Designing a minibinder against a peptidyl-prolyl isomerase

The target is a eukaryotic peptidyl-prolyl cis-trans isomerase, an enzyme that speeds rotation of the peptide bond preceding proline. The site combines nonpolar and aromatic side chains with polar and charged groups, spread over strands, loops and a helix.

Target sequence: MFLHIPSLTFALALQSVTLNTNLGDIKCEIFCDEVPKTAENFLALCGSGYYDGTIFHRNIKGFMIQGGDPTGTGKGGTSIWGKKFNDEIRESLKHNARGMLAMANSGPNTNGSQFFITYAKQPHLNGLYTIFGKVIHGFEVLDIMEKTQTGQGDKPLAEIRINHVTIHANPLAG

Starting binder, 80 residues: MEFDENMTADEMIEKIREIYDEQLSEELKKYLDEILELIKKGDYEAVYQKLDEVSKEFGDDPDFQYMSLDLLFLMGQVSQ

All structures and binding effects here are computed predictions, not laboratory measurements. The starting binder meets the target mainly through helix 4 and serves as the initial running best. Each variant is built on the running best and compared with it, and its mutations are kept only if it does better.

Is binding preserved, improved or reduced following Ser55Leu, Leu72Ile and Phe73Leu?

Prediction: Greatly reduced, with no reliable pose. Binder Ser55 only grazed the target, but Leu72 lay against target Leu125, Leu128 and Tyr129, and Phe73 against target Gly62 and Phe63. Reshaping these two nonpolar side chains may spoil the fit.

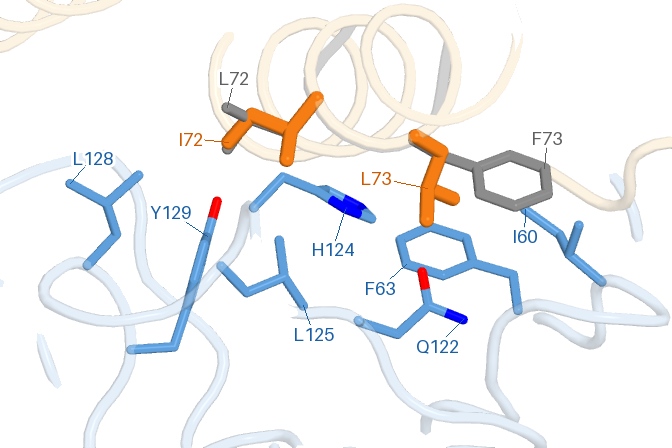
Leu72Ile and Phe73Leu on the earlier pose near target Phe63 and Leu125, with old side chains gray, new ones orange and target residues blue. Only one of the repeated predictions is pictured each time, with dashes for its possible hydrogen bonds; the description keeps to bonds found in a majority of the models.

Hypothetically, would Tyr66Lys and Leu69Ile make this binder worse or better?

Prediction: Far worse, and the binder cannot be placed with confidence. Lysine brings a positive charge where tyrosine rested on target Arg58, which may repel it. Isoleucine branches nearer the backbone than leucine and may fit target Phe63 and Tyr129 less well.

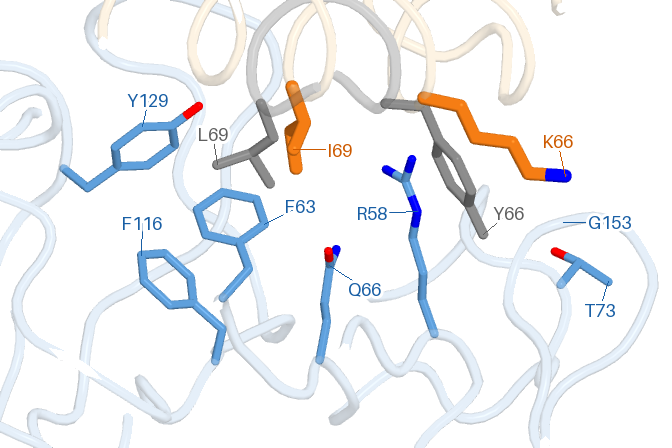
Leu69Ile and Tyr66Lys with target Arg58, Phe63 and Tyr129.

Would the variant with Gln65Lys and Tyr66Phe outcompete the running best?

Prediction: No, plausibly it would lose heavily, as no dependable pose emerges. Binder Gln65 hydrogen-bonded to target Gln66 and touched Asn105 and Ser106. Burying a charge there could be costly, though the hydroxyl lost from binder position 66 may also matter.

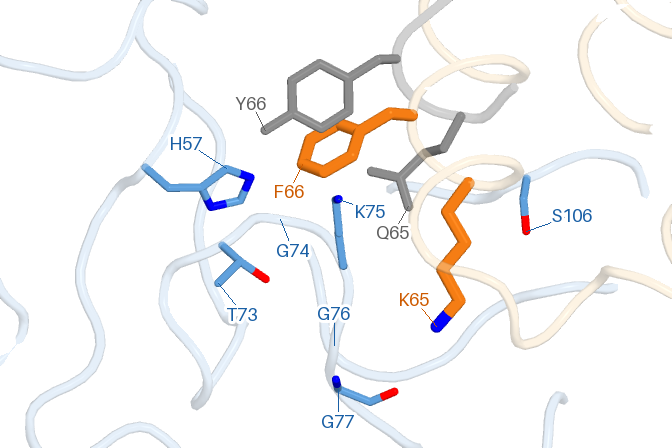
Gln65Lys and Tyr66Phe with target Gly74, Lys75 and Ser106.

If Asp61Gln and Phe73Asn were the only differences from the running best, would binding remain the same?

Prediction: No, it would fall sharply, leaving the pose uncertain. Binder Asp61 only brushed target Ser106, so the likelier cause is trading the ring against target Gly62 and Phe63 for a small polar amide.

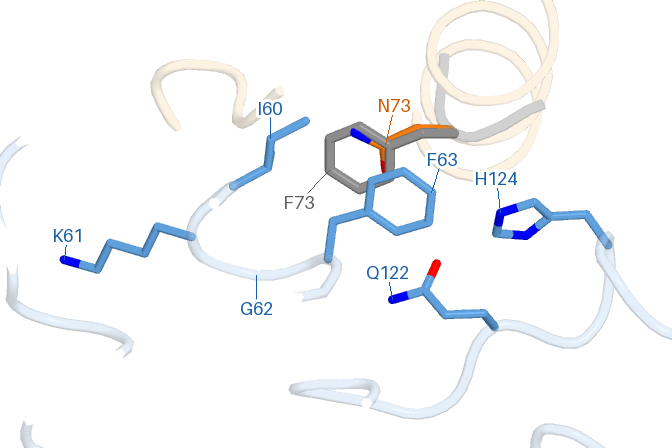
Phe73Asn on the earlier pose, near target Gly62 and Phe63.

How do Gly59Pro and Gln65Met look for binding?

Prediction: Promising, with improved binding, and both mutations enter the running best. Binder Met65 gives up the hydrogen bond to target Gln66 but still touches Asn105. Binder Leu69 gains contact with target Phe116, and binder Asp60 with target Lys84. Pro59 makes no lasting contact but may stiffen the binder's loop, while methionine may be easier to bury than glutamine. Either could contribute.

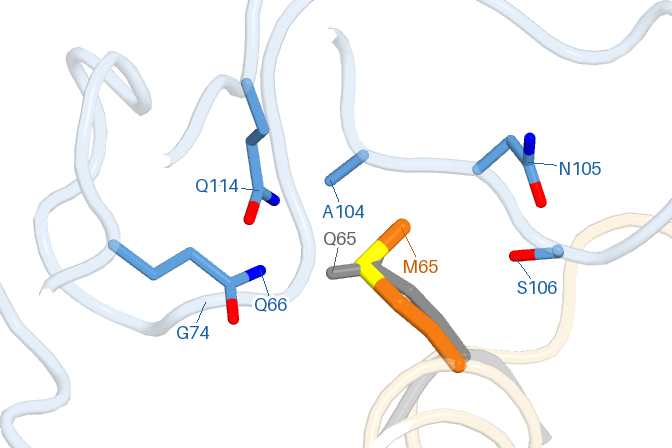
Gln65Met with target Gln66, Ala104 and Asn105.

Do Asp61Ser and Phe73Tyr favour binding or disfavour it?

Prediction: They strongly disfavour it. Binder Tyr73 still meets target Gly62 and Phe63, and the backbone of binder Ser61 hydrogen-bonds to target Ser106. Binder Asp60 loses target Lys84, but the contacts hardly explain so large a drop.

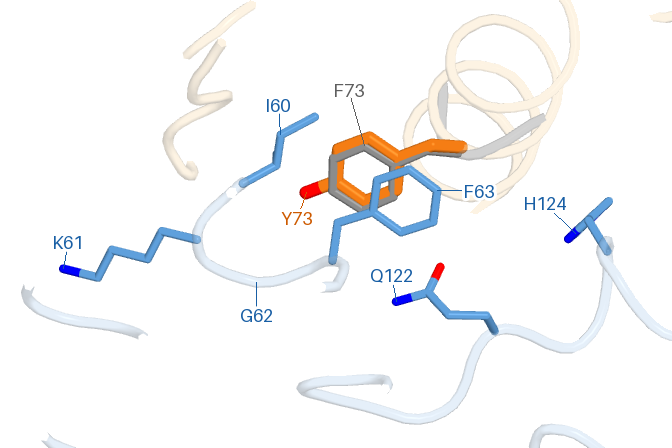
Phe73Tyr with target Gly62 and Phe63.

Is binding preserved, improved or reduced following Met1Asn and Ser55Asn?

Prediction: Greatly reduced. The binder adopts a different pose, in which both asparagines merely skim other parts of the target. Binder Met1 had lain against target Ile60, with its backbone hydrogen-bonded to target Asp154, and may have helped hold the earlier arrangement.

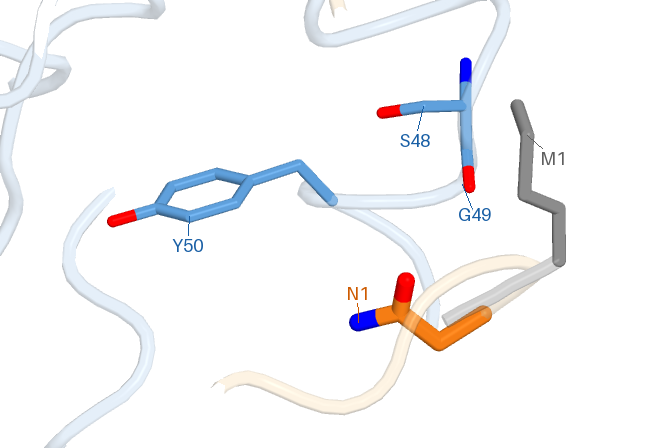
Met1Asn near target Ser48 and Tyr50, with the old binder overlaid on the new pose.

Hypothetically, would Asp70Glu and Phe73Leu make binding worse or better?

Prediction: Much worse, with no trustworthy pose. Binder Asp70 formed a salt bridge with target Arg58 while lying near the negative Asp154. The longer glutamate may misplace that charge, and leucine removes the ring facing target Phe63.

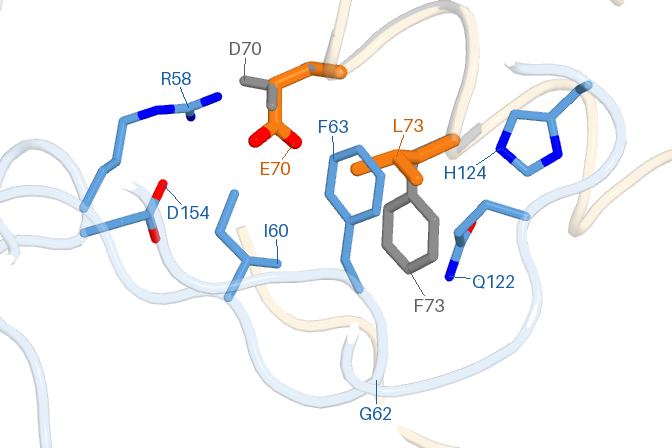
Phe73Leu and Asp70Glu on the earlier pose, near target Arg58, Phe63 and Asp154.

Would the variant with Glu2Asn and Phe73Ala outcompete the running best?

Prediction: No, plausibly it would lose by a wide margin. Binder position 2 trades a salt bridge with target Lys61 for hydrogen bonds, and Ala73 keeps target Phe63 but loses Gly62. Binder Met1 and Leu69 also part from target Ile60 and Phe116, respectively. The losses appear to outweigh the gains, which include a salt bridge from binder Asp63 to target Lys75.

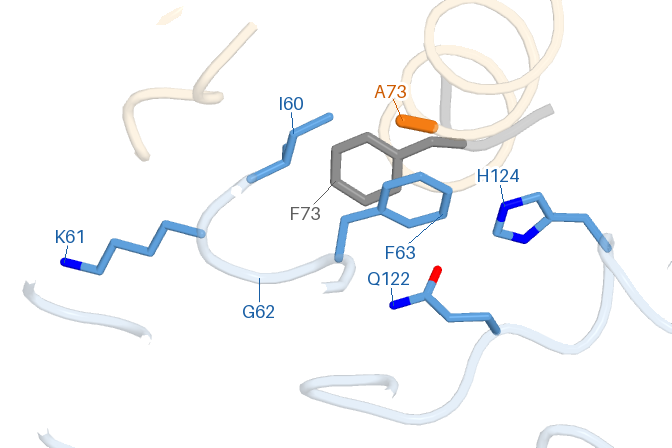
Phe73Ala with target Gly62 and Phe63.

If Tyr48Leu, Leu69Gln and Phe73Tyr were the only differences, would binding remain the same?

Prediction: Yes, about the same, so the running best stays. Binder Leu48 loses the hydrogen bond to the backbone of target His124. Binder Gln69 gives up target Phe116 and Leu125 but hydrogen-bonds to Arg58 and Gln66, while binder Tyr73 adds target Gln122. Gains and losses may cancel.

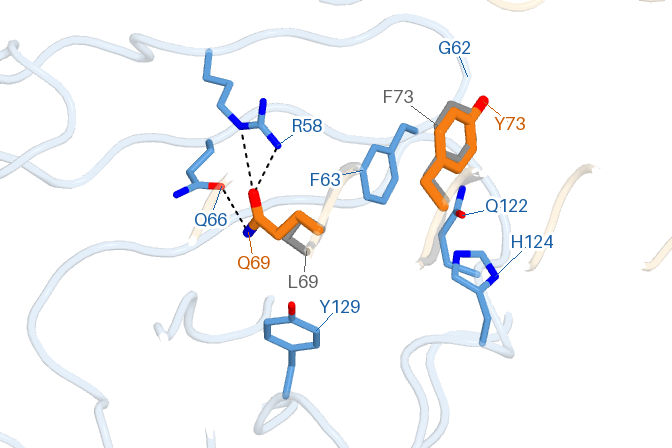
Leu69Gln and Phe73Tyr with target Arg58, Gln66 and Gln122.

How do Phe64Tyr, Met65Phe and Asp70Ser look for binding?

Prediction: Poor; binding deteriorates severely and the pose is unresolved. Serine cannot keep the salt bridge to target Arg58, and a rigid ring replacing methionine may crowd target Asn105. The effect of the added hydroxyl near target Ser106 cannot be separated from these.

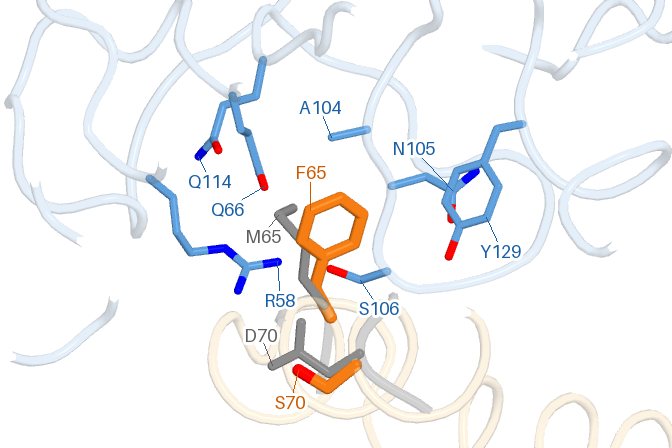
Met65Phe and Asp70Ser on the earlier pose, near target Arg58 and Asn105.

Do Asp52Asn and Leu72Phe favour binding or disfavour it?

Prediction: They disfavour it. Binder position 52 only grazes target Pro108 either way. Binder Phe72 keeps leucine's nonpolar partners, but both its backbone and binder Tyr48 lose their hydrogen bonds with target His124, perhaps displaced by the larger ring. A new hydrogen bond from binder Tyr20 to target Arg58 apparently does not compensate.

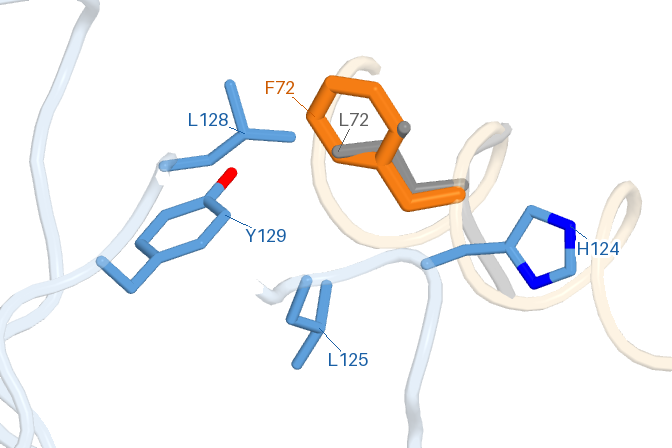
Leu72Phe with target His124, Leu125, Leu128 and Tyr129.

Is binding preserved, improved or reduced following Pro62Glu, Leu69Phe and Gly76Ser?

Prediction: Greatly reduced. Binder Glu62 still touches target Lys75, Phe69 adds target Met64, and Ser76 settles against target His124, but binder Asp60 loses its salt bridge with target Lys84. Crowding by the ring or the loss of proline's rigidity may contribute, though the contacts give no clear answer.

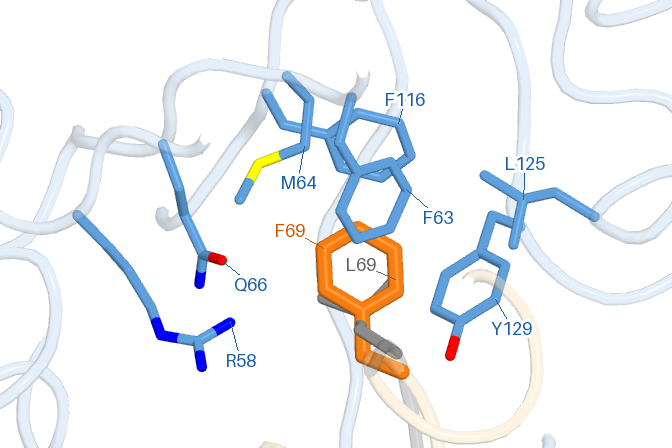
Leu69Phe with target Phe63, Met64 and Phe116.

Hypothetically, would Tyr48Gln, Phe64Thr and Phe73Trp make binding worse or better?

Prediction: Far worse. Binder Gln48 loses target His124 and Leu128, Thr64 scarcely reaches target Ser106, and Trp73 exchanges target Gly62 for Ile60. Binder Tyr66 gains a hydrogen bond to the backbone of target Thr73, while binder Asp60 leaves target Lys84. Removing two aromatic side chains may cost more than tryptophan can return.

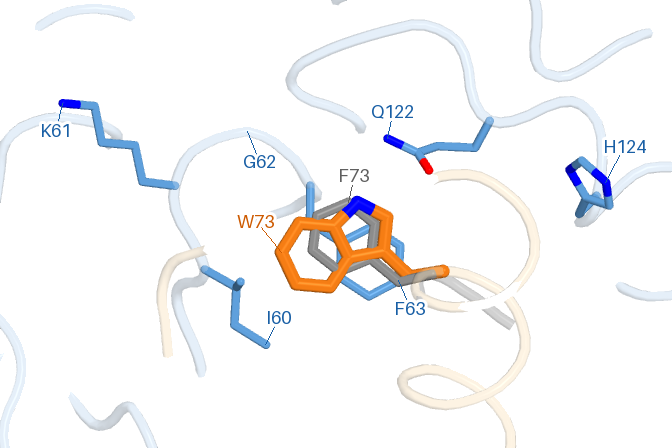
Phe73Trp with target Ile60 and Phe63.

Would the variant with Lys40Arg, Tyr66Asn and Phe73Tyr outcompete the running best?

Prediction: Yes, plausibly it would, and all three mutations carry forward. Binder Asn66 hydrogen-bonds to target Arg58, which tyrosine only leaned on, and binder Met65 gains target Ala104. Binder Tyr73 keeps target Gly62 and Phe63, while Arg40 makes no stable contact. The new hydrogen bond is a reasonable explanation, but no variant isolates it.

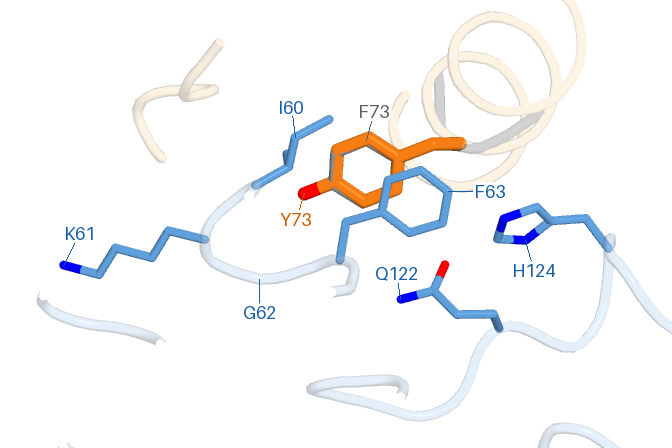
Phe73Tyr with target Gly62, Phe63 and Gln122.

If Met1Leu, Leu69Lys and Tyr73His were the only differences, would binding remain the same?

Prediction: No, it would drop steeply, with no convincing pose. Lysine would put a charge among target Phe63, Phe116, Leu125 and Tyr129, probably at high cost. The other mutations may also weaken contact with target Ile60 and Phe63.

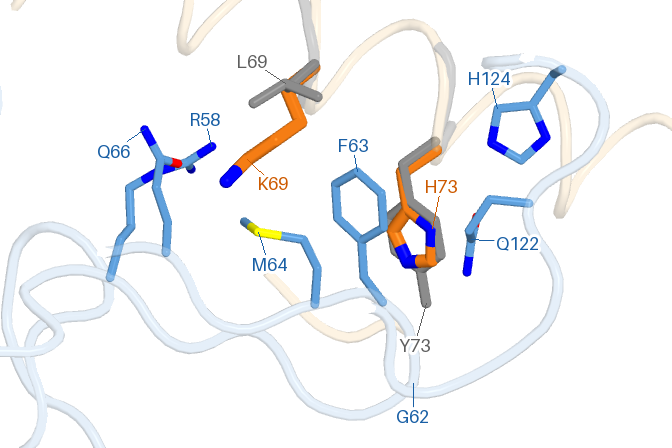
Leu69Lys and Tyr73His on the earlier pose, near target Arg58 and Phe63.

How do Met1Asn, Gln23His and Pro62Ser look for binding?

Prediction: Poor; binding deteriorates. Binder Asn1 hydrogen-bonds through its backbone to target Thr150 instead of Asp154, and binder Phe3 takes over target Ile60. Binder His23 just brushes target Gln152 and Ser62 keeps target Lys75, but binder Met65 loses target Ser106. The rearranged terminus or a looser helix 4 could be responsible.

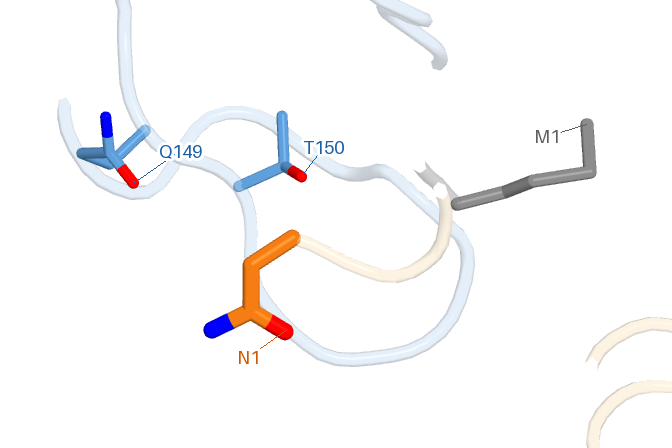
Met1Asn near target Gln149 and Thr150, with the old binder overlaid on the new pose.

The best design overall carries Lys40Arg, Gly59Pro, Gln65Met, Tyr66Asn and Phe73Tyr, and is predicted to bind far better than the start.

Its sequence: MEFDENMTADEMIEKIREIYDEQLSEELKKYLDEILELIRKGDYEAVYQKLDEVSKEFPDDPDFMNMSLDLLYLMGQVSQ

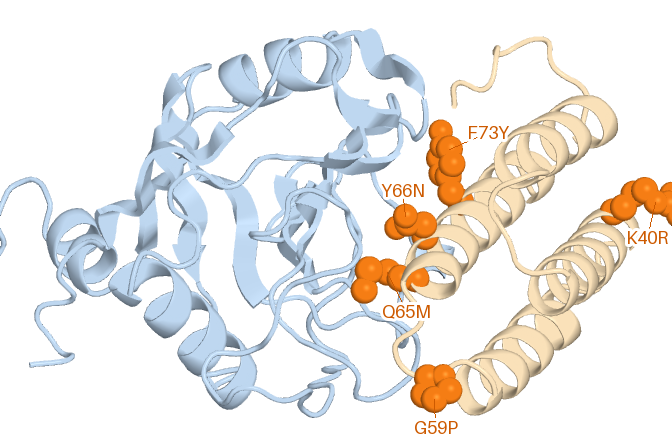
The final complex, with the target pale blue, the binder pale orange and side chains that differ from the start as orange spheres.

What does this target want from a binder? Since mutations always come in groups here, preferences at single positions are inferences. The predictions favour a helix 4 with a closely fitted nonpolar face: flexible Met65 against target Ala104, Asn105 and Ser106, Leu69 against target Phe63 and Phe116, and Leu72 against target Leu125, Leu128 and Tyr129. Phenylalanine or tyrosine suits binder position 73, over target Gly62 and Phe63. Glutamine at position 69 appears tolerable in one combination, where it finds hydrogen-bond partners.

Around that face, they favour binder Asn66 and Asp70 as short polar partners for target Arg58, and binder Tyr48 for the backbone of target His124. At the edges, binder Met1, Glu2, Asp60, Pro62 and Phe64 meet target Ile60, Lys61, Lys84, Lys75 and Ser106, respectively.

The predictions disfavour variants with lysine at binder positions 65, 66 or 69, phenylalanine at 65, 69 or 72, or isoleucine at 69 or 72. The same holds for those that replace Met1, Pro62 or Asp70, or put a smaller side chain or tryptophan at 73. Fit appears to matter more here than added bulk.